A nanobody against a Streptomyces beta-sandwich protein

The surface this nanobody covers is made mostly of loops, where a leucine and a proline lie among polar and charged side chains. It belongs to a polysaccharide lyase beta-sandwich domain-containing protein from an unclassified Streptomyces, and the sequence shown may be just one domain. All structures and binding effects here are computed, not measured.

Target sequence: MCIRDRLAAAPPVELVADSTAVHAVRRGADGLLAANFWRAGSARELRCDGPASVLVRPKGRTVAIALSDPTQLRSTVVVELAGRGLTLASGGPRVSAARTPGGIRITADTSGLNGATLDLTLKRS

Starting nanobody: EVQLVESGGGLVQAGGSLRLSCAASGRTSSIESVGWFRQAPGKERTFVARITWSSGSTYYADSVKGRFTISRDNAKNTVYLQMNSLKPEDTAIYYCAALVRSSSGAEEIYWGQGTQVTVSS

Predicted starting complex, target first:
């Protein structure tokens, strides 16, 4: 093992929100944003209308989003992601999206998921 | 604002039954759903059951299906959890929670104080 391999440190994790509404971190290596919302709030490019767990994984021209409702009480979760040229690439029948002036609004039907993760993908034009 | 008060907990032998109540007060017309959760010592709070206000639809965690029944009495703003065939692993503090939609459209959750259920073998 050479010294260079030992100096290749794991990328830092940055705390980007820590409030009564949201706790969120950003992983520097790949830009992962992980947010736990206790109520409506924002963390960097992400906004949510109520309690939810949301992961945002940018990779090249795609953005993978995983969301869940840990309370299991919600029927609909709305998130907004800021960014240019965002459109919904995949997400199934539970997910719809609308472009906004600053990004994209995603509406997810979480009824019947019972806390399970809903996965979707955006693309950037 | 919504306030929730749980009652009906206690000590019961395995195989027994208990009925929990969750009395809601305050802005109860804005409630969208009510759920029961439980927290065993040293564990995280977990979902037990919910009832949707508008439809009356119910859902249960797998561990309680067939043994627990959630119901509501709209006239009293009260939600019940009937717990039958109780097991020692059902021992926990039981919390009710209400999902409330604010005037801005945001959803918020309000919690009760909890009621202890202890099932002895």

Residues are numbered sequentially along each chain, not by an antibody scheme. Swaps are always in the binder. Each variant is made from the incumbent, the best design so far, and compared with it.

Q: What does A97K+A106R, a pair of swaps in CDR3, do to the starting design?

A: Computed binding goes down sharply. Binder A97 only grazes target L73, and binder A106 lies at the fringe of target A40 and D49. With two long, positive side chains in their place, the model cannot position the nanobody reliably. Crowding or a poorly placed charge could be responsible, but the two effects cannot be separated.

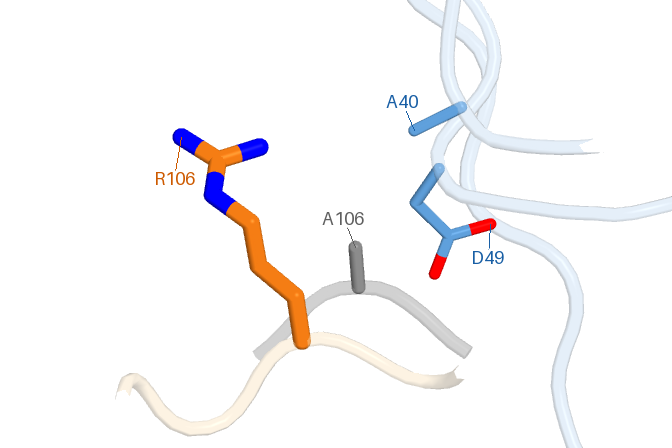
A106R near target A40 and D49, with the variant laid onto the earlier pose, the old side chain in gray, the new one in orange and target residues in blue. Here and below, any dashes link polar atoms that lie close in one sampled model; the text goes by what most predictions agree on, which may be fewer bonds.

Q: How does S33Y+A98V, in CDR1 and CDR3, compare?

A: Predicted affinity is much lower. Binder S33 hydrogen bonds to the backbone of target L73, while binder A98 just brushes that leucine. Tyrosine also has a hydroxyl, but holds it much farther out, and valine adds branching. Either could disturb the fit around L73, and no dependable complex emerges to show which.

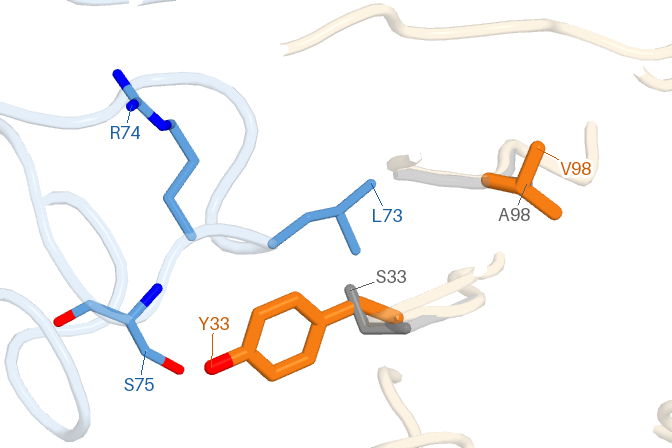
S33Y+A98V laid onto the earlier pose, with target L73, R74 and S75.

Q: What follows from L99E in CDR3?

A: The predicted effect is strongly negative. Binder L99 rests against target L73 and R74. A glutamate might seem a natural partner for the arginine, but it also brings a charge next to the leucine. The variant's placement is uncertain, and a likely reading is that this position needs a nonpolar side chain.

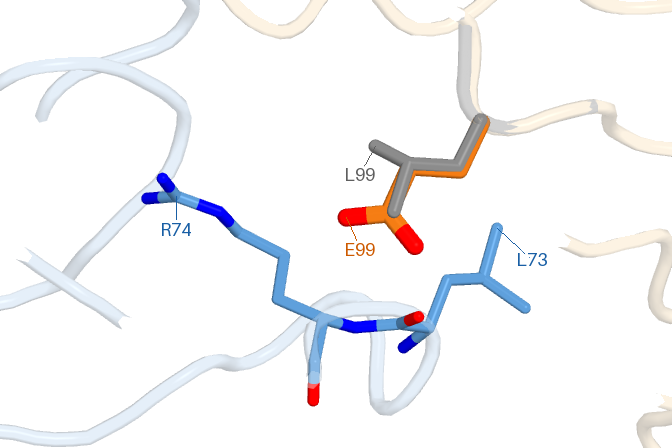
L99E laid onto the earlier pose, beside target L73 and R74.

Q: And L99M, at the same position?

A: Computed binding goes up, and this variant becomes the incumbent. Binder M99 keeps the leucine's contacts with target L73 and R74 and also reaches P51 and T71. Methionine is nonpolar too, but longer and more flexible, which probably lets it cover more of this patch.

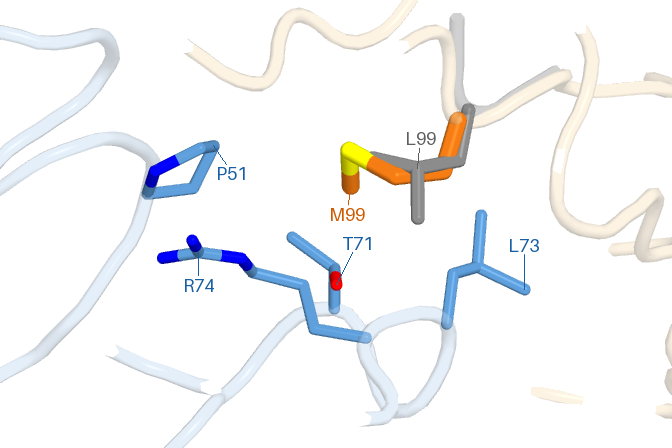
L99M with target P51, T71, L73 and R74.

Q: With M99 in place, what does E107V in CDR3 do?

A: Predicted affinity is lower. Binder E107 forms a salt bridge with target R74 and a backbone-to-backbone hydrogen bond with target D49, although its charge sits close to the like charge of D49. Valine keeps the backbone bond and lies against D49, P51 and R74, but cannot form the salt bridge.

Other contacts shift too. Binder R50 loses its hydrogen bond to target N114, and binder Y59 trades N114 for S111 and G112. Target P51 loses binder M99 and gains I109. The new contacts apparently do not make up for the lost ones.

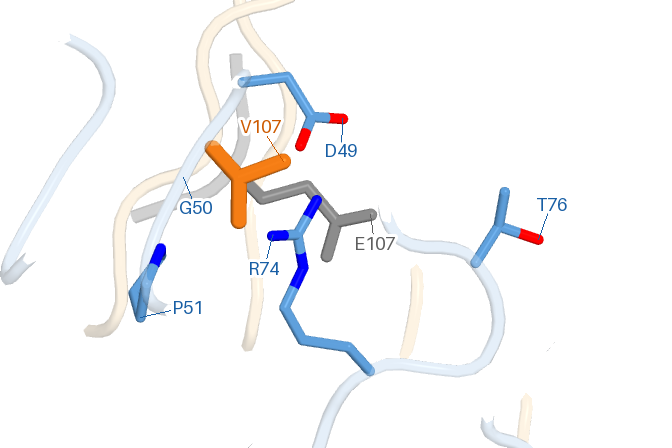
E107V with target D49, G50, P51, R74 and T76.

Q: How does Y59M+A97E, in CDR2 and CDR3, fare?

A: Computed binding goes down a long way. In the incumbent, binder Y59 leans on target N114, and binder A97 is at the edge of target L73. The swaps remove an aromatic ring and put a charge near the leucine. The model finds no trustworthy arrangement, and neither swap can be blamed alone.

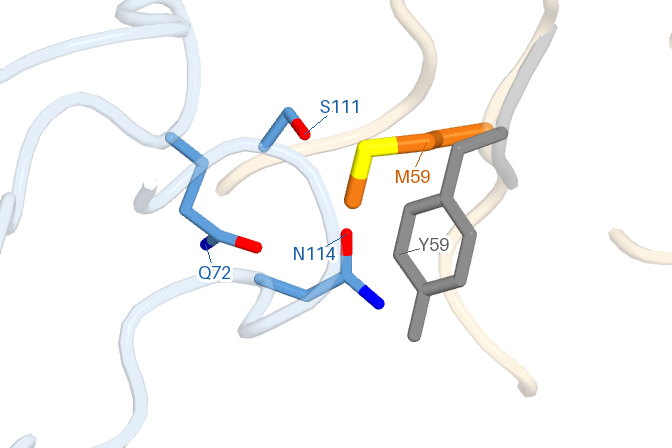
Y59M laid onto the earlier pose, with target Q72, S111 and N114.

Q: What is the effect of E107D?

A: The predicted effect is positive, so D107 joins M99 in the incumbent. Aspartate keeps the salt bridge and side-chain contact with target R74, along with the backbone bond to target D49. It is one carbon shorter than glutamate, and its charge no longer sits close to that of D49. The gain plausibly comes from keeping the attraction while easing the repulsion.

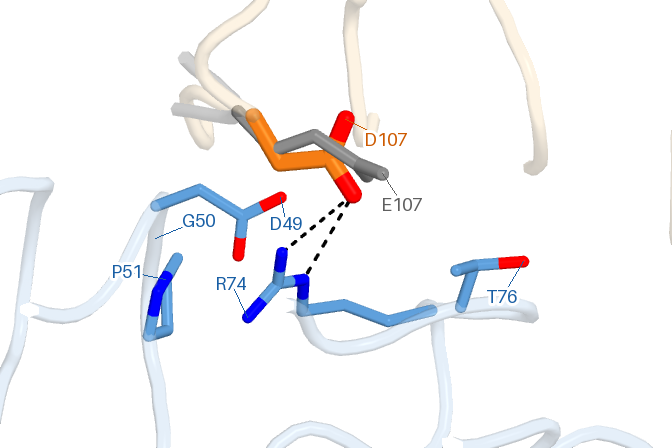
E107D with target D49, G50, P51, R74 and T76.

Q: What happens next door, with A106P?

A: Predicted affinity is far lower, and the binding geometry becomes uncertain. Binder A106 has only slight contact with target A40 and D49, so lost contacts explain little. Proline restricts the backbone, however, and may bend CDR3 just where binder D107 makes its backbone bond to D49.

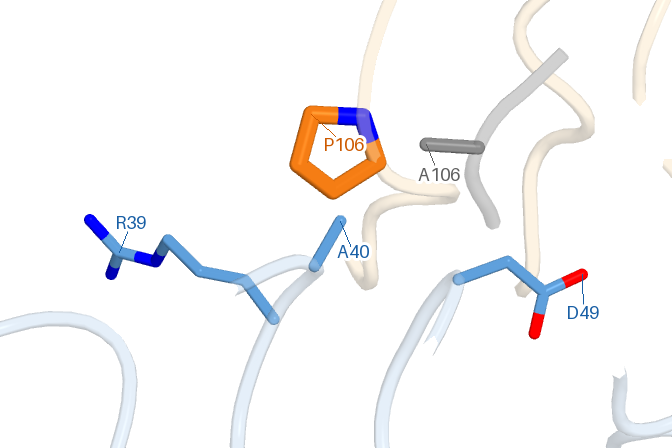
A106P laid onto the earlier pose, near target R39, A40 and D49.

Q: What about D107N?

A: Computed binding goes down steeply. Asparagine has nearly the shape of aspartate but no charge, so it cannot keep the salt bridge to target R74. No reliable binding mode is found. As with valine at this position, the result suggests that the negative charge matters.

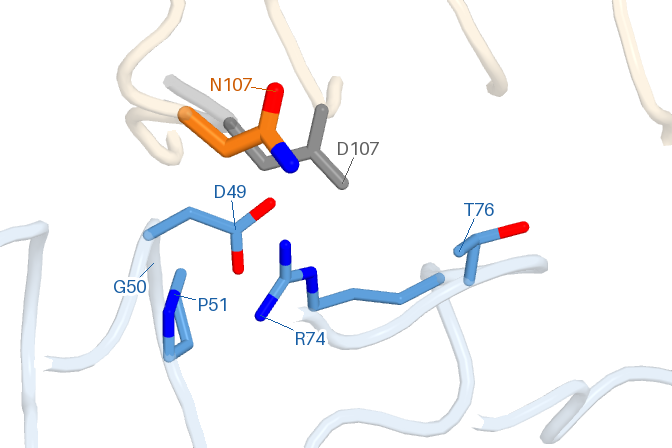
D107N with target D49, G50, P51, R74 and T76.

Q: What does A97Q do on its own?

A: The predicted effect is large and negative. Binder A97 makes only glancing contact with target L73, yet glutamine here leaves the complex poorly defined. Because this swap comes alone, it shows that a change at 97 is enough to do the damage. There may be little room for a larger or more polar side chain, which would also fit the variants carrying lysine and glutamate.

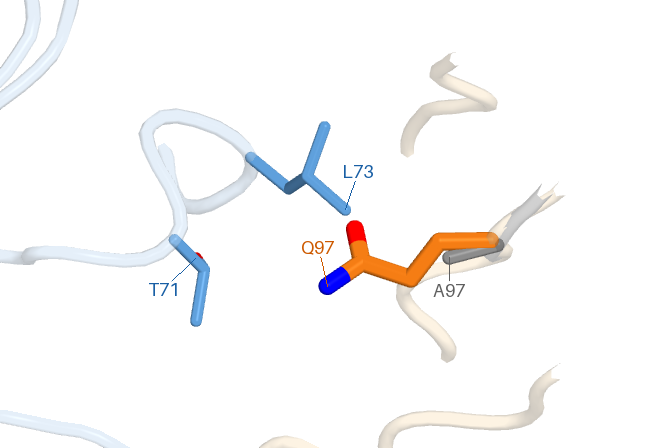
A97Q laid onto the earlier pose, near target T71 and L73.

Q: How does A106H+I109L, both in CDR3, turn out?

A: Predicted affinity is higher, and both swaps pass into the incumbent. Binder H106 settles against target A40 and D49, which alanine hardly reached. Meanwhile, binder I109 lay against target T71 and L73, whereas L109 only skims those two and P51. The histidine ring's added contact is a plausible source of the gain, but neither swap is tested alone, so the credit belongs to the pair.

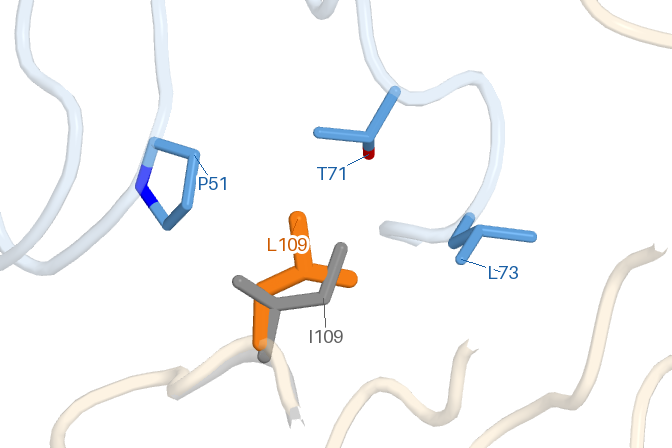
I109L with target P51, T71 and L73.

Q: What comes of R50Y+L109I, in CDR2 and CDR3?

A: Computed binding goes down heavily, with no credible placement for the nanobody. Binder R50 hydrogen bonds to both the backbone of target Q72 and target N114, and it lies along L73. Tyrosine is unlikely to reproduce that bridge. L109I restores a residue that earlier incumbents carried, so suspicion falls on R50Y, although this variant does not isolate it.

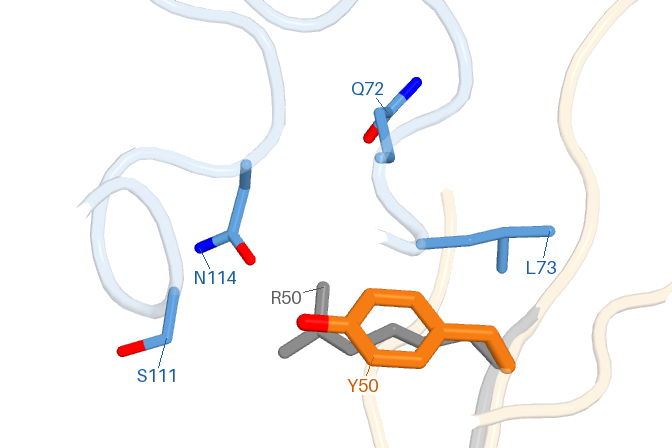
R50Y laid onto the earlier pose, with target Q72, L73, S111 and N114.

Q: Where does A97T+D107P lead?

A: Predicted affinity is much lower. Proline at binder 107 has no charge for target R74 and no backbone NH, which could also compromise the bond to target D49. Threonine adds a polar branch at binder 97, near target L73. The model settles on no convincing complex, and either swap could account for that.

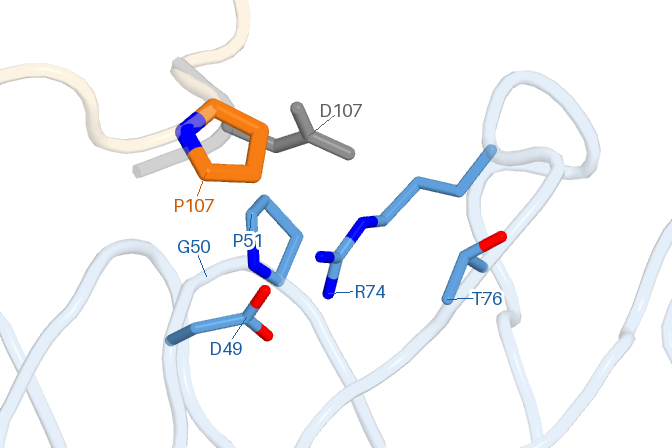
D107P with target D49, G50, P51, R74 and T76.

Q: What does G35S in CDR1 do?

A: The predicted effect is strongly negative. Binder G35 makes minimal contact with target L73, and with serine the nanobody's position becomes unreliable. The contacts alone do not explain this. Glycine's lack of a side chain may leave room that the leucine or neighbouring binder residues need.

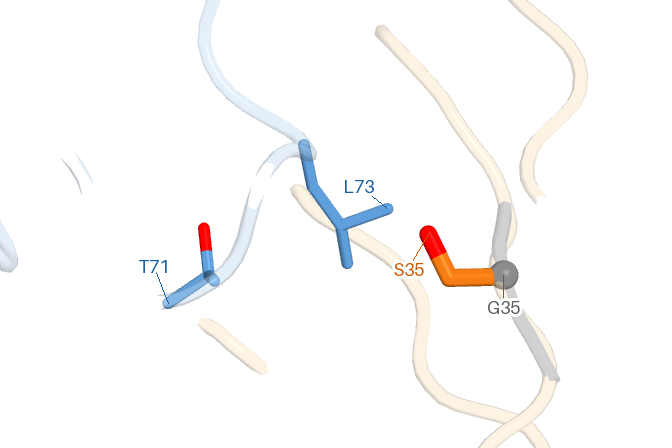
G35S laid onto the earlier pose, near target T71 and L73.

Q: How does Y59N+D107V compare with the incumbent?

A: Computed binding goes down by a wide margin. Binder N59 forms a hydrogen bond with target N114 in place of the tyrosine's contact, but binder R50 loses its own bond to N114. Binder V107 keeps the backbone bond to target D49 and touches P51 and R74, without the salt bridge. Binder H106 also loses contact with D49, and binder R101 now sits near the like charge of target R74. The pattern fits a need for an acid at 107, though the share due to Y59N is unknown.

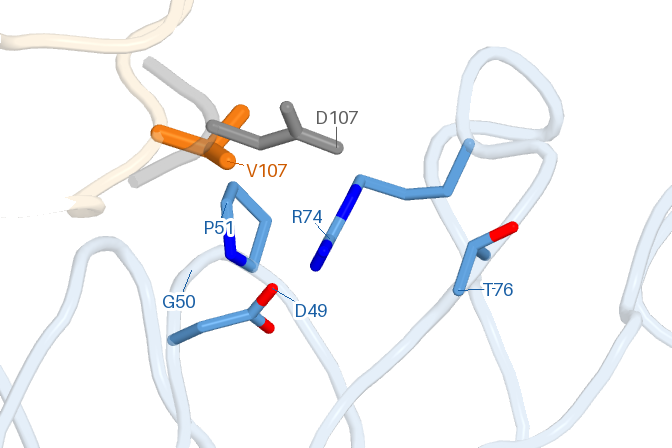
D107V with target D49, G50, P51, R74 and T76.

The best design overall is L99M+A106H+E107D+I109L. Its predicted affinity is far higher than that of the starting nanobody, and its interface is modelled with confidence.

Final nanobody: EVQLVESGGGLVQAGGSLRLSCAASGRTSSIESVGWFRQAPGKERTFVARITWSSGSTYYADSVKGRFTISRDNAKNTVYLQMNSLKPEDTAIYYCAAMVRSSSGHDELYWGQGTQVTVSS

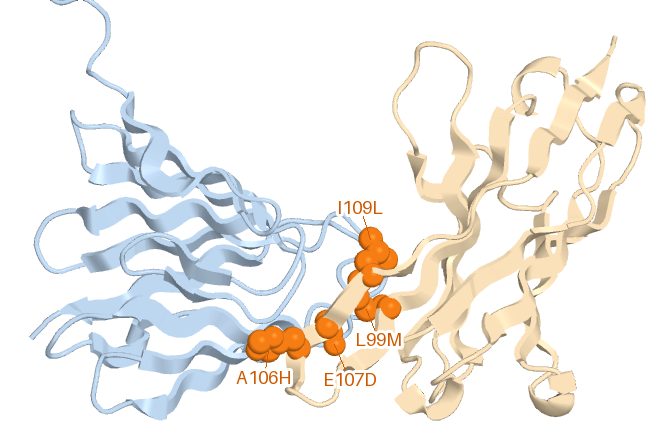
The whole final complex, with the target in pale blue, the binder in pale orange and the side chains that differ from the start as orange spheres.

The predictions favor a binder built around the target's T71 to R74 loop. A flexible, nonpolar methionine at binder 99 spans target P51, T71, L73 and R74. A short acid at binder 107 pairs with R74 while its backbone bonds to D49. Histidine at 106, against target A40 and D49, is favored together with leucine at 109.

The rest of the modelled interface comes from the starting design. Binder S33 bonds to the backbone of target L73, and binder R50 links target Q72 to N114, with binder Y59 also against N114. In the framework, binder F37 and F47 meet target L73 and Q72 respectively, though neither is varied.

The predictions argue against an acid at binder 99, a neutral residue at 107, proline at 106, and larger, polar replacements for G35 or A97. Those two small residues hardly touch the target, yet the models favor leaving them as they are.